Scientist: The target is the translation elongation factor IF5A C-terminal domain-containing protein from Paramecium.

Target sequence: MLYNLIPGKQSYLEKVQNVKQGDYLLFKDEPYKILKGQVKMSSHGICAYFKVEHAFSKQILEDKFHSNGYLEIPVIQFEEYNLVGINDDDFLSLLKSNGTIREDLKMPIYKELSNKIKMWFEDGKVIIVQIMKYLDKEEVFDARCDE

Starting minibinder: EELKEEILISIGEKAIKNMEESKGVSERDIRKFKQIKKVLVKYAKKIDEELEKELKKRFDPVMEKLEKKLKKKKKK

A model of the two together, with the target as the first chain:
């Protein structure tokens, strides 16, 4: 359960013992999903290590990531769009429920996902693209075929 | 989030207007227009059959015109 966020804040600090599998942390201003974590309290301080996955590239890292027992946690929002086009340089035409189309986001860098999107689009499927918003940035995070 | 009838019609009319006002028609533009139709028709089915029919009725003549334009371009 997240506490109330301060308006305008893009991240916050959280104690390592309060995070769980599936939460995201920021490392070098990029979101990483926590896959596994170990937290030990000892006479020498807090020892914490995490196995994480980059939200977009799916790169796996293992590290402490924390500073003095605190992790930086991104304020994340997800939005869904219908894919209506793939344009030059792999920019996507995304239709929002309010009728607007945006064309400023690229195909995901993760090849497995980008290949699925291309395949579904060529097959004429109805595709829903999920974007993640974090740190004033937006990036294609996931997609699914609705038919 | 579920789309309402008035929003679906508005999106459809805007897409049709944009295509009818365009002087150049590319294969990419026609494909995008086809995809918009498919998305709107899918959501219209969830609301009622009459809305689905209305959207198809509005889109299909424009689609036919665009496809004829593209065929003429390819023959040249």
């Amino acid at each position: 359960m997240l506490y109330n966020l301060i308006p305008g804040k893009q991240s916050y600090l959280e104690k390592v013992q309060n995070v769980k599998q599936g939460d995201y942390l920021l490392f070098k201003d990029e979101p990483y999903k926590i896959l596994k974590g170990q937290v030990k309290m000892s006479s020498h301080g807090i020892c914490a290590y995490f196995k994480v996955e980059h939200a977009f590239s799916k790169q796996i890292l293992e590290d402490k990531f924390h500073s003095n027992g605190y992790l930086e946690i991104p304020v994340i929002q997800f939005e869904e769009y219908n894919l209506v086009g793939i344009n030059d340089d792999d920019f996507l035409s995304l239709l929002k429920s309010n009728g607007t189309i945006r064309e400023d986001l690229k195909m995901p860098i993760y090849k497995e996902l980008s290949n699925k999107i291309k395949m579904w689009f060529e097959d004429g499927k109805v595709i829903i693209v999920q974007i993640m918003k974090y740190l004033d940035k937006e990036e294609v995070f996931d997609a699914r075929c609705d038919e | 989030e579920e789309l309402k009838e008035e929003i679906l019609i508005s999106i459809g009319e805007k897409a049709i207007k944009n295509m009818e006002e365009s002087k150049g028609v590319s294969e990419r533009d026609i494909r995008k227009f086809k995809q918009i139709k498919k998305v709107l028709v899918k959501y219209a089915k969830k609301i009622d059959e009459e809305l689905e029919k209305e959207l198809k009725k509005r889109f299909d003549p424009v689609m036919e015109k665009l496809e004829k334009k593209l065929k003429k371009k390819k023959k040249k």

Colleague: All structures and binding outcomes here come from prediction, and none has been measured.

Scientist: What happens with Q35F and K38Y in the binder's second helix?

Colleague: The variant scores far below the starting design, our template. Q35 and K38 hydrogen-bond to the target backbone at K125 and G124, respectively, and Q35 also lies against V84 and F121. Aromatic rings may be poor substitutes for these flexible polar side chains, but the variant cannot be placed reliably, and neither mutation is tested alone.

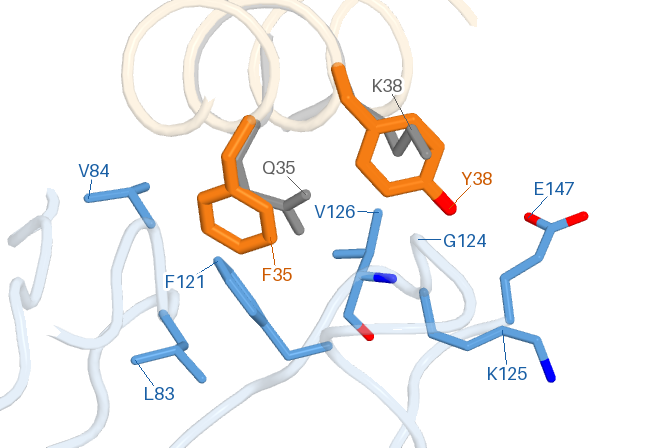
Q35F and K38Y overlaid on the earlier pose near target V84, F121, G124 and K125, with old side chains gray, new ones orange and target residues blue. Dashes in these pictures mark polar contacts in a single prediction; the text counts only contacts that most of the models share.

Scientist: And Q35I, with I11K in the first helix?

Colleague: That is predicted to be deleterious. The template's I11 rests on target L95 and G99, where lysine would bring a charge to a nonpolar contact. Isoleucine at 35 cannot supply glutamine's side-chain hydrogen bond. Either could matter, though the new pose is too uncertain to tell.

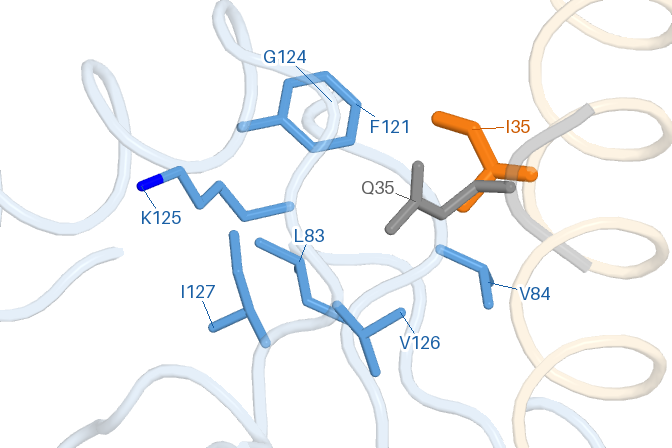
Q35I beside target V84, F121 and K125.

Scientist: What about replacing two binder lysines, with K32L and K42M?

Colleague: By the model, this variant is less likely to bind, and its pose is unresolved. In the template, K32 hydrogen-bonds to target S93 and forms a salt bridge with E103, while K42 bonds to the D146 backbone. Leucine and methionine keep the hydrocarbon but lose the amino groups, which plausibly explains the drop.

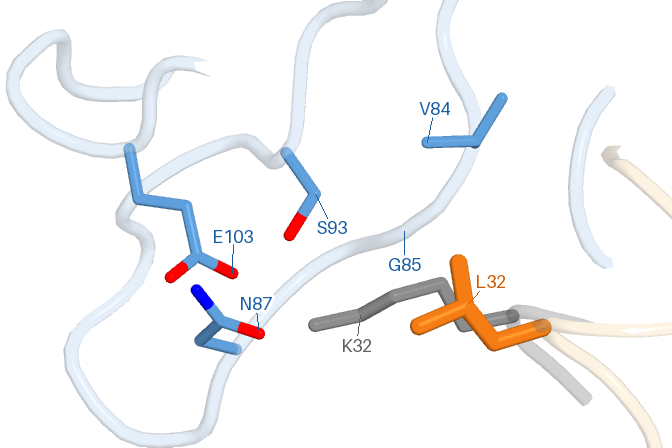
K32L near target V84, S93 and E103.

Scientist: How do I11D and V39S fare?

Colleague: The predicted effect is strongly negative. Binder I11 covers target L95 and G99, and V39 sits against N82. Both become polar, so two nonpolar contacts may be given up at once. Without a dependable pose, that remains an inference.

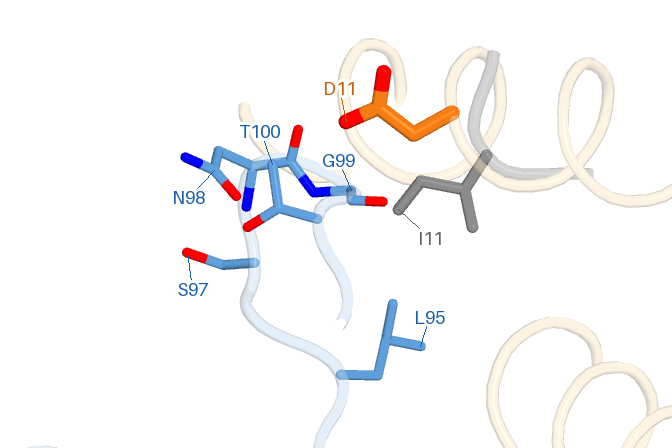
I11D overlaid on the earlier pose near target L95 and G99.

Scientist: Suppose I11V comes with R28F?

Colleague: The pair is predicted to be neutral, so the template stays. Valine still reaches target L95 and G99. F28 keeps arginine's contact with N87 but loses its salt bridge to D88. Elsewhere, binder Y43 gains contact with target V126, while Q35 and K38 lose their bonds to the target backbone. These changes may offset one another.

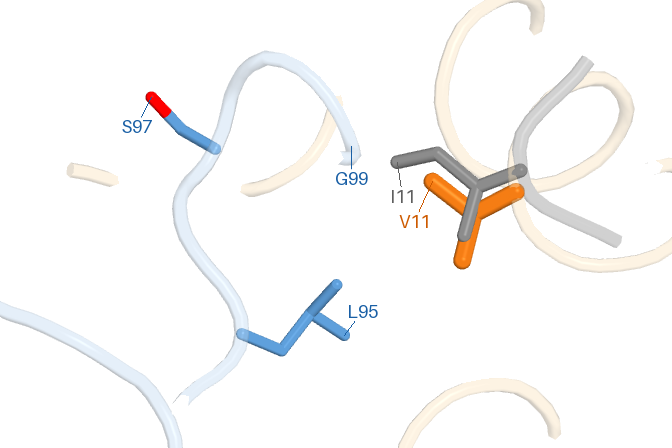
I11V next to target L95, S97 and G99.

Scientist: And I11V with Y43E?

Colleague: This scores about level with the template and is not kept. Valine again preserves the L95 and G99 contacts, suggesting that a smaller aliphatic residue suffices. E43 gives up tyrosine's hydrogen bond to target N82, so that bond seems dispensable here. Binder I7 also picks up target N98, while K32 leaves V84.

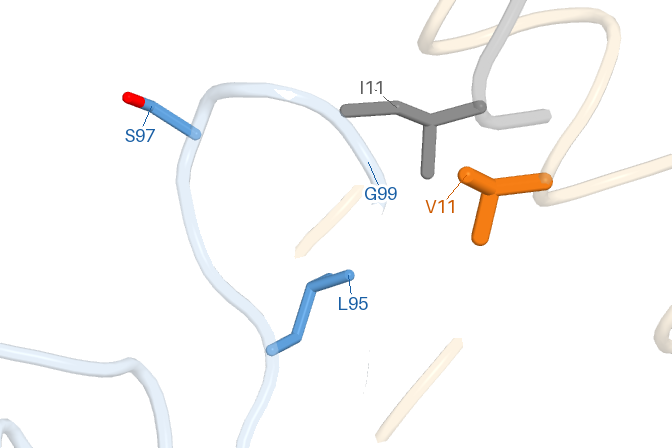
I11V with target L95, S97 and G99 around it.

Scientist: What do E1S and K42H do?

Colleague: They are predicted to be beneficial, and this variant becomes the template. Binder position 1 stays off the target with either residue. H42 retains lysine's contacts with target V126 and D146, hydrogen-bonds to D146 and also reaches E147, while binder Y43 settles against N82. A ring that both packs and hydrogen-bonds may suit the target's acidic end, although K42H is not isolated.

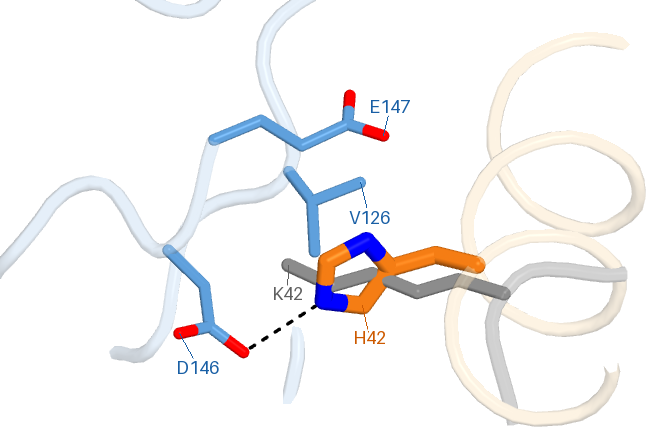
K42H among target V126, D146 and E147.

Scientist: How about L3F in the binder's opening loop, plus R28G?

Colleague: That scores far above the template and replaces it. L3 has no persistent contact in the preceding design, whereas F3 lies across target L95, K96 and S97. G28 surrenders arginine's N87 contact and D88 salt bridge. The likeliest reading is that the broad ring anchors the loop, though removing arginine could contribute too.

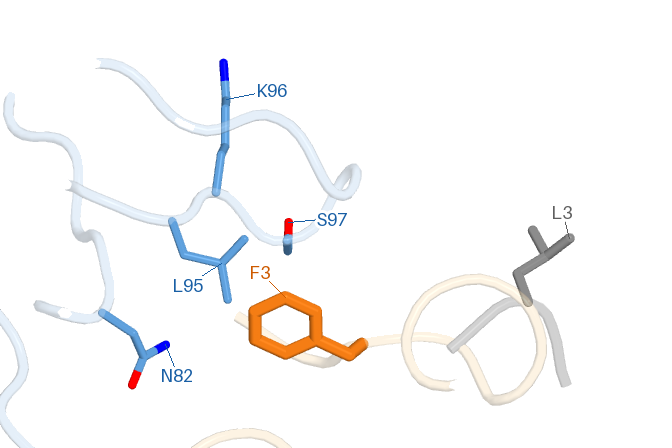
L3F near target L95, K96 and S97, with the old binder overlaid on the new pose.

Scientist: What if I7T is combined with H42K?

Colleague: The model makes this much less likely to bind. Binder I7, in the first helix, leans on target N98, but threonine only grazes S97. K42 keeps V126 and forms a salt bridge with D146, yet loses histidine's packing and hydrogen bond with E147. Adding a charge pair evidently does not ensure a better prediction.

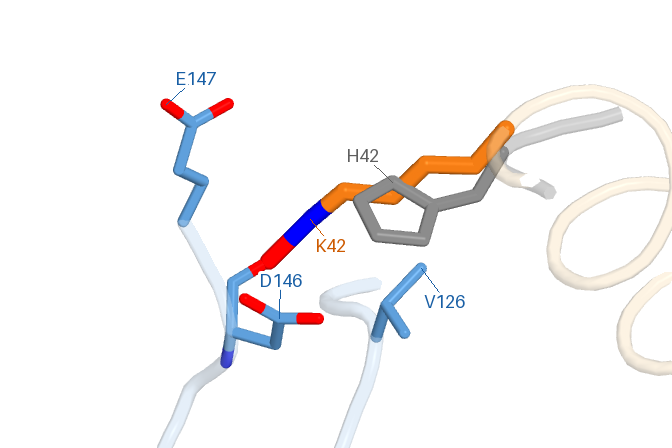
H42K beside target V126, D146 and E147.

Scientist: E2F and F3V would shift the phenylalanine by one position. How does that score?

Colleague: Below the template. Where E2 only brushes target S97, F2 takes over L95, K96 and S97 and adds N82, while V3 falls out of contact. Despite some gains for binder K32 and Y43, I7 loses N98 and H42 loses its bond to E147. Filling the patch from position 2 may shift the rest of the binder unfavorably.

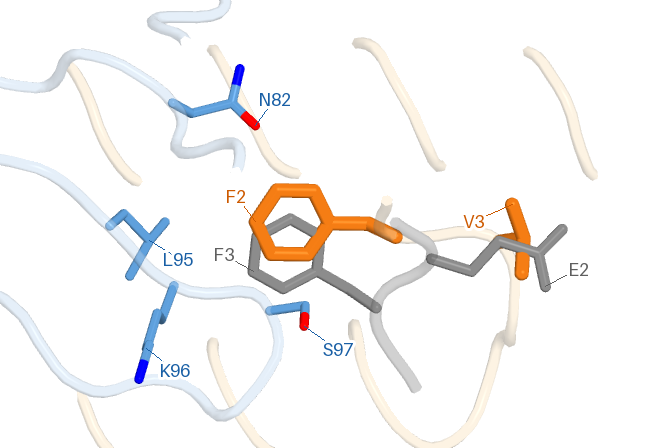
E2F and F3V near target N82, L95, K96 and S97.

Scientist: What about K32D and Y43S?

Colleague: They are predicted to be strongly deleterious. D32 loses the S93 hydrogen bond and E103 salt bridge, and merely skims target V84, G85, I86 and F121. S43 no longer reaches N82. Since Y43E was tolerated in an earlier template, I suspect the charge reversal near E103, but the pair does not settle it.

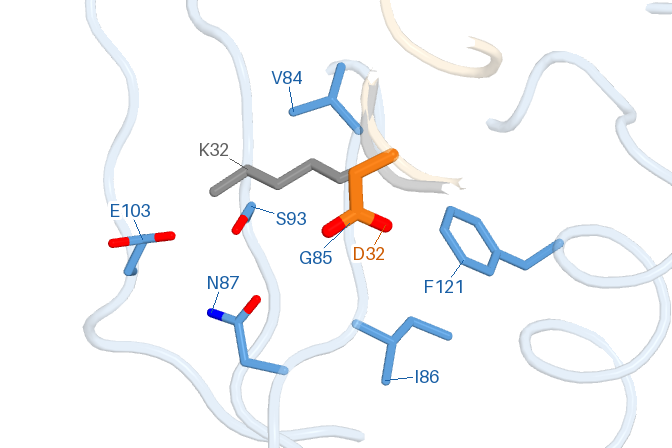
K32D near target V84, S93 and E103.

Scientist: And F3R with H42K?

Colleague: The predicted effect is large and negative, with no trustworthy pose. The variant removes both the ring lying on target L95, K96 and S97 and the histidine bonded to D146 and E147. Arginine might be unwelcome beside K96, but H42K also appears in another poorly scoring pair, so the blame cannot be divided.

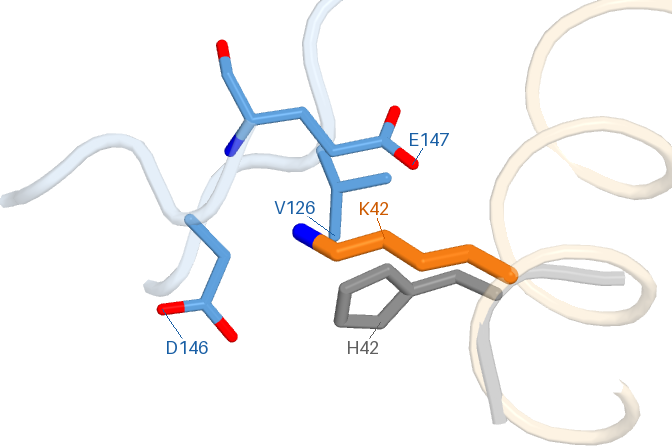
H42K overlaid on the earlier pose near target V126, D146 and E147.

Scientist: How does I11F do alongside K46R?

Colleague: It scores below the template. F11 keeps target L95 but trades G99 for I101. Further along the second helix, K46 has only a faint contact with D146, and R46 has nothing lasting. Given that valine was tolerated at 11, a ring may be too bulky there, though K46R could share the cost.

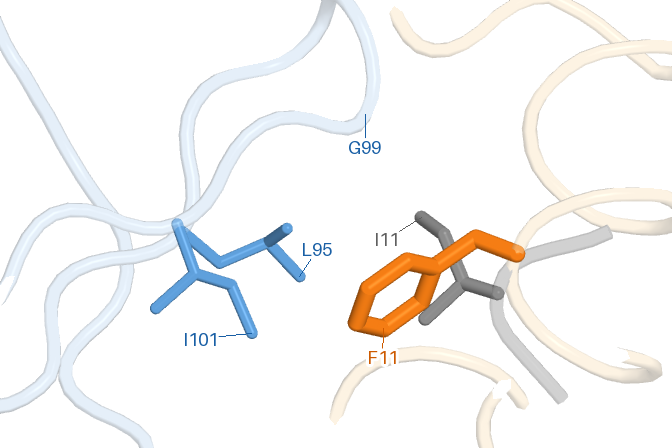
I11F beside target L95, G99 and I101.

Scientist: What is the prediction for G28F and K38R?

Colleague: The effect is positive, and this becomes the template. Glycine offers the target nothing, whereas F28 spreads over G85, I86 and N87. R38 stays against G124 without lysine's backbone hydrogen bond, and binder K32 and H42 gain packing with V84 and D146, respectively. The added ring surface may help, as may replacing a flexible glycine in a helix. Still, F28 came in a neutral pair earlier, and K38R may contribute.

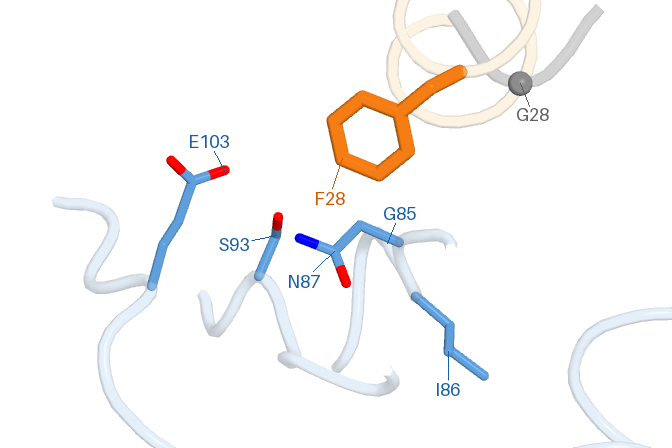
G28F against target G85, I86 and N87.

Scientist: And K14E with R31K?

Colleague: Those are predicted to be neutral, leaving the template unchanged. Binder position 14 is away from the target with either charge, and both arginine and lysine at 31 only just reach V84. The interface has little reason to respond.

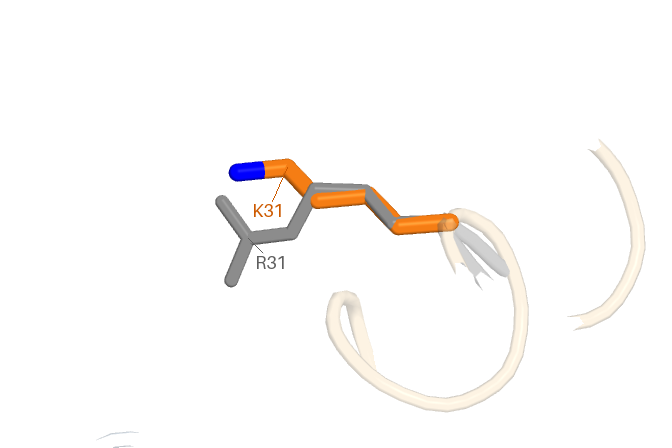
R31K, with no target residue near enough to be drawn.

Scientist: What happens with R31Y and Q35L?

Colleague: The variant scores far below the template. Y31 gains contact with target F121, and L35 keeps V84 and F121, but the hydrogen bond to the K125 backbone disappears. Binder I7 also loses N98. Every variant replacing Q35 has fared worse, which suggests its amide matters, although each carried another mutation.

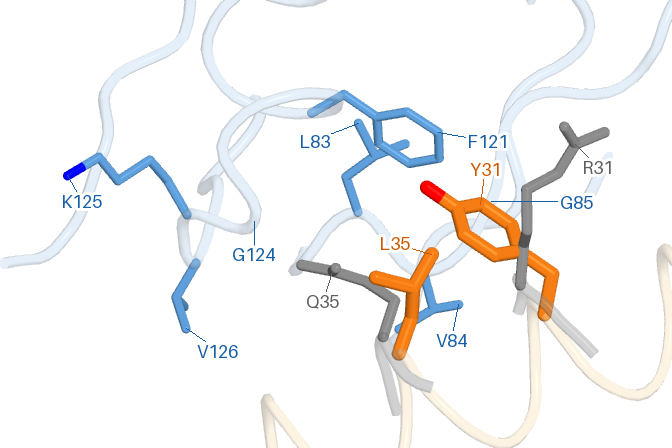
Q35L and R31Y near target V84, F121 and K125.

Scientist: What about E2N and I9E?

Colleague: The model finds this far less likely to bind. N2 loses glutamate's light touch on target S97, and position 9 has no stable target contact before or after. Yet binder F3 loses L95, K96 and S97 altogether. The mutated residues' own contacts don't explain that; perhaps the first helix or opening loop is disturbed.

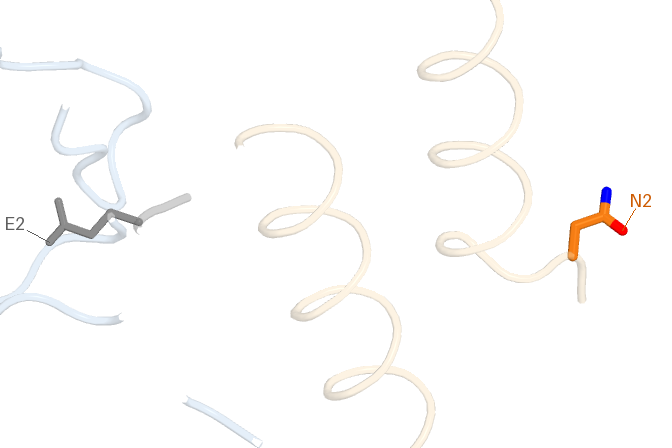
E2N with the old binder overlaid on the new pose, and no target residue near enough to be drawn.

Scientist: Which design is best overall?

Colleague: The template carrying E1S, L3F, R28F, K38R and K42H. It scores far above the start, and its predicted interface is confident.

Final sequence: SEFKEEILISIGEKAIKNMEESKGVSEFDIRKFKQIKRVLVHYAKKIDEELEKELKKRFDPVMEKLEKKLKKKKKK

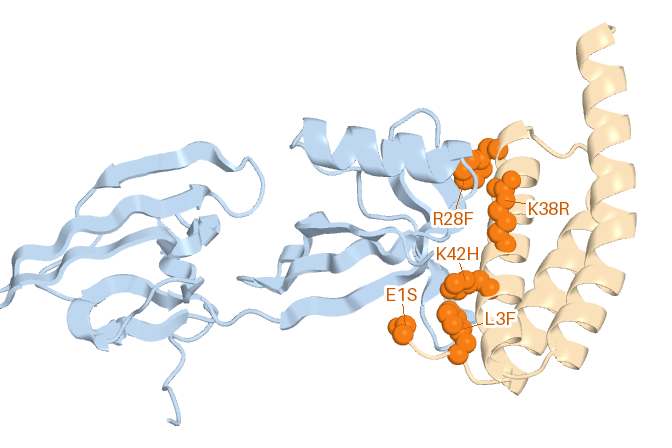
The whole final complex, with the target pale blue, the binder pale orange and side chains that differ from the start as orange spheres.

Scientist: So what does this target want from a binder?

Colleague: The predictions favor an aromatic ring at binder position 3, over target L95, K96 and S97, supported by I7 against N98 and a modest aliphatic residue at 11 against L95 and G99. On the second helix, they favor F28 over G85 to N87, a positive K32 facing E103, Q35 bonding to the K125 backbone, and H42 at V126 and D146. I36 on V84, R38 on G124, V39 and Y43 on N82, and K46 paired with D146 complete the interface.

They argue against charge or bulk at 11, an acid at 32, moving or removing the ring at 3, and swapping the polar groups at 32, 35 and 42 for purely hydrophobic ones. Even positions off the interface, such as 9, deserve care. Because the mutations all came in pairs, each single-position preference remains an inference.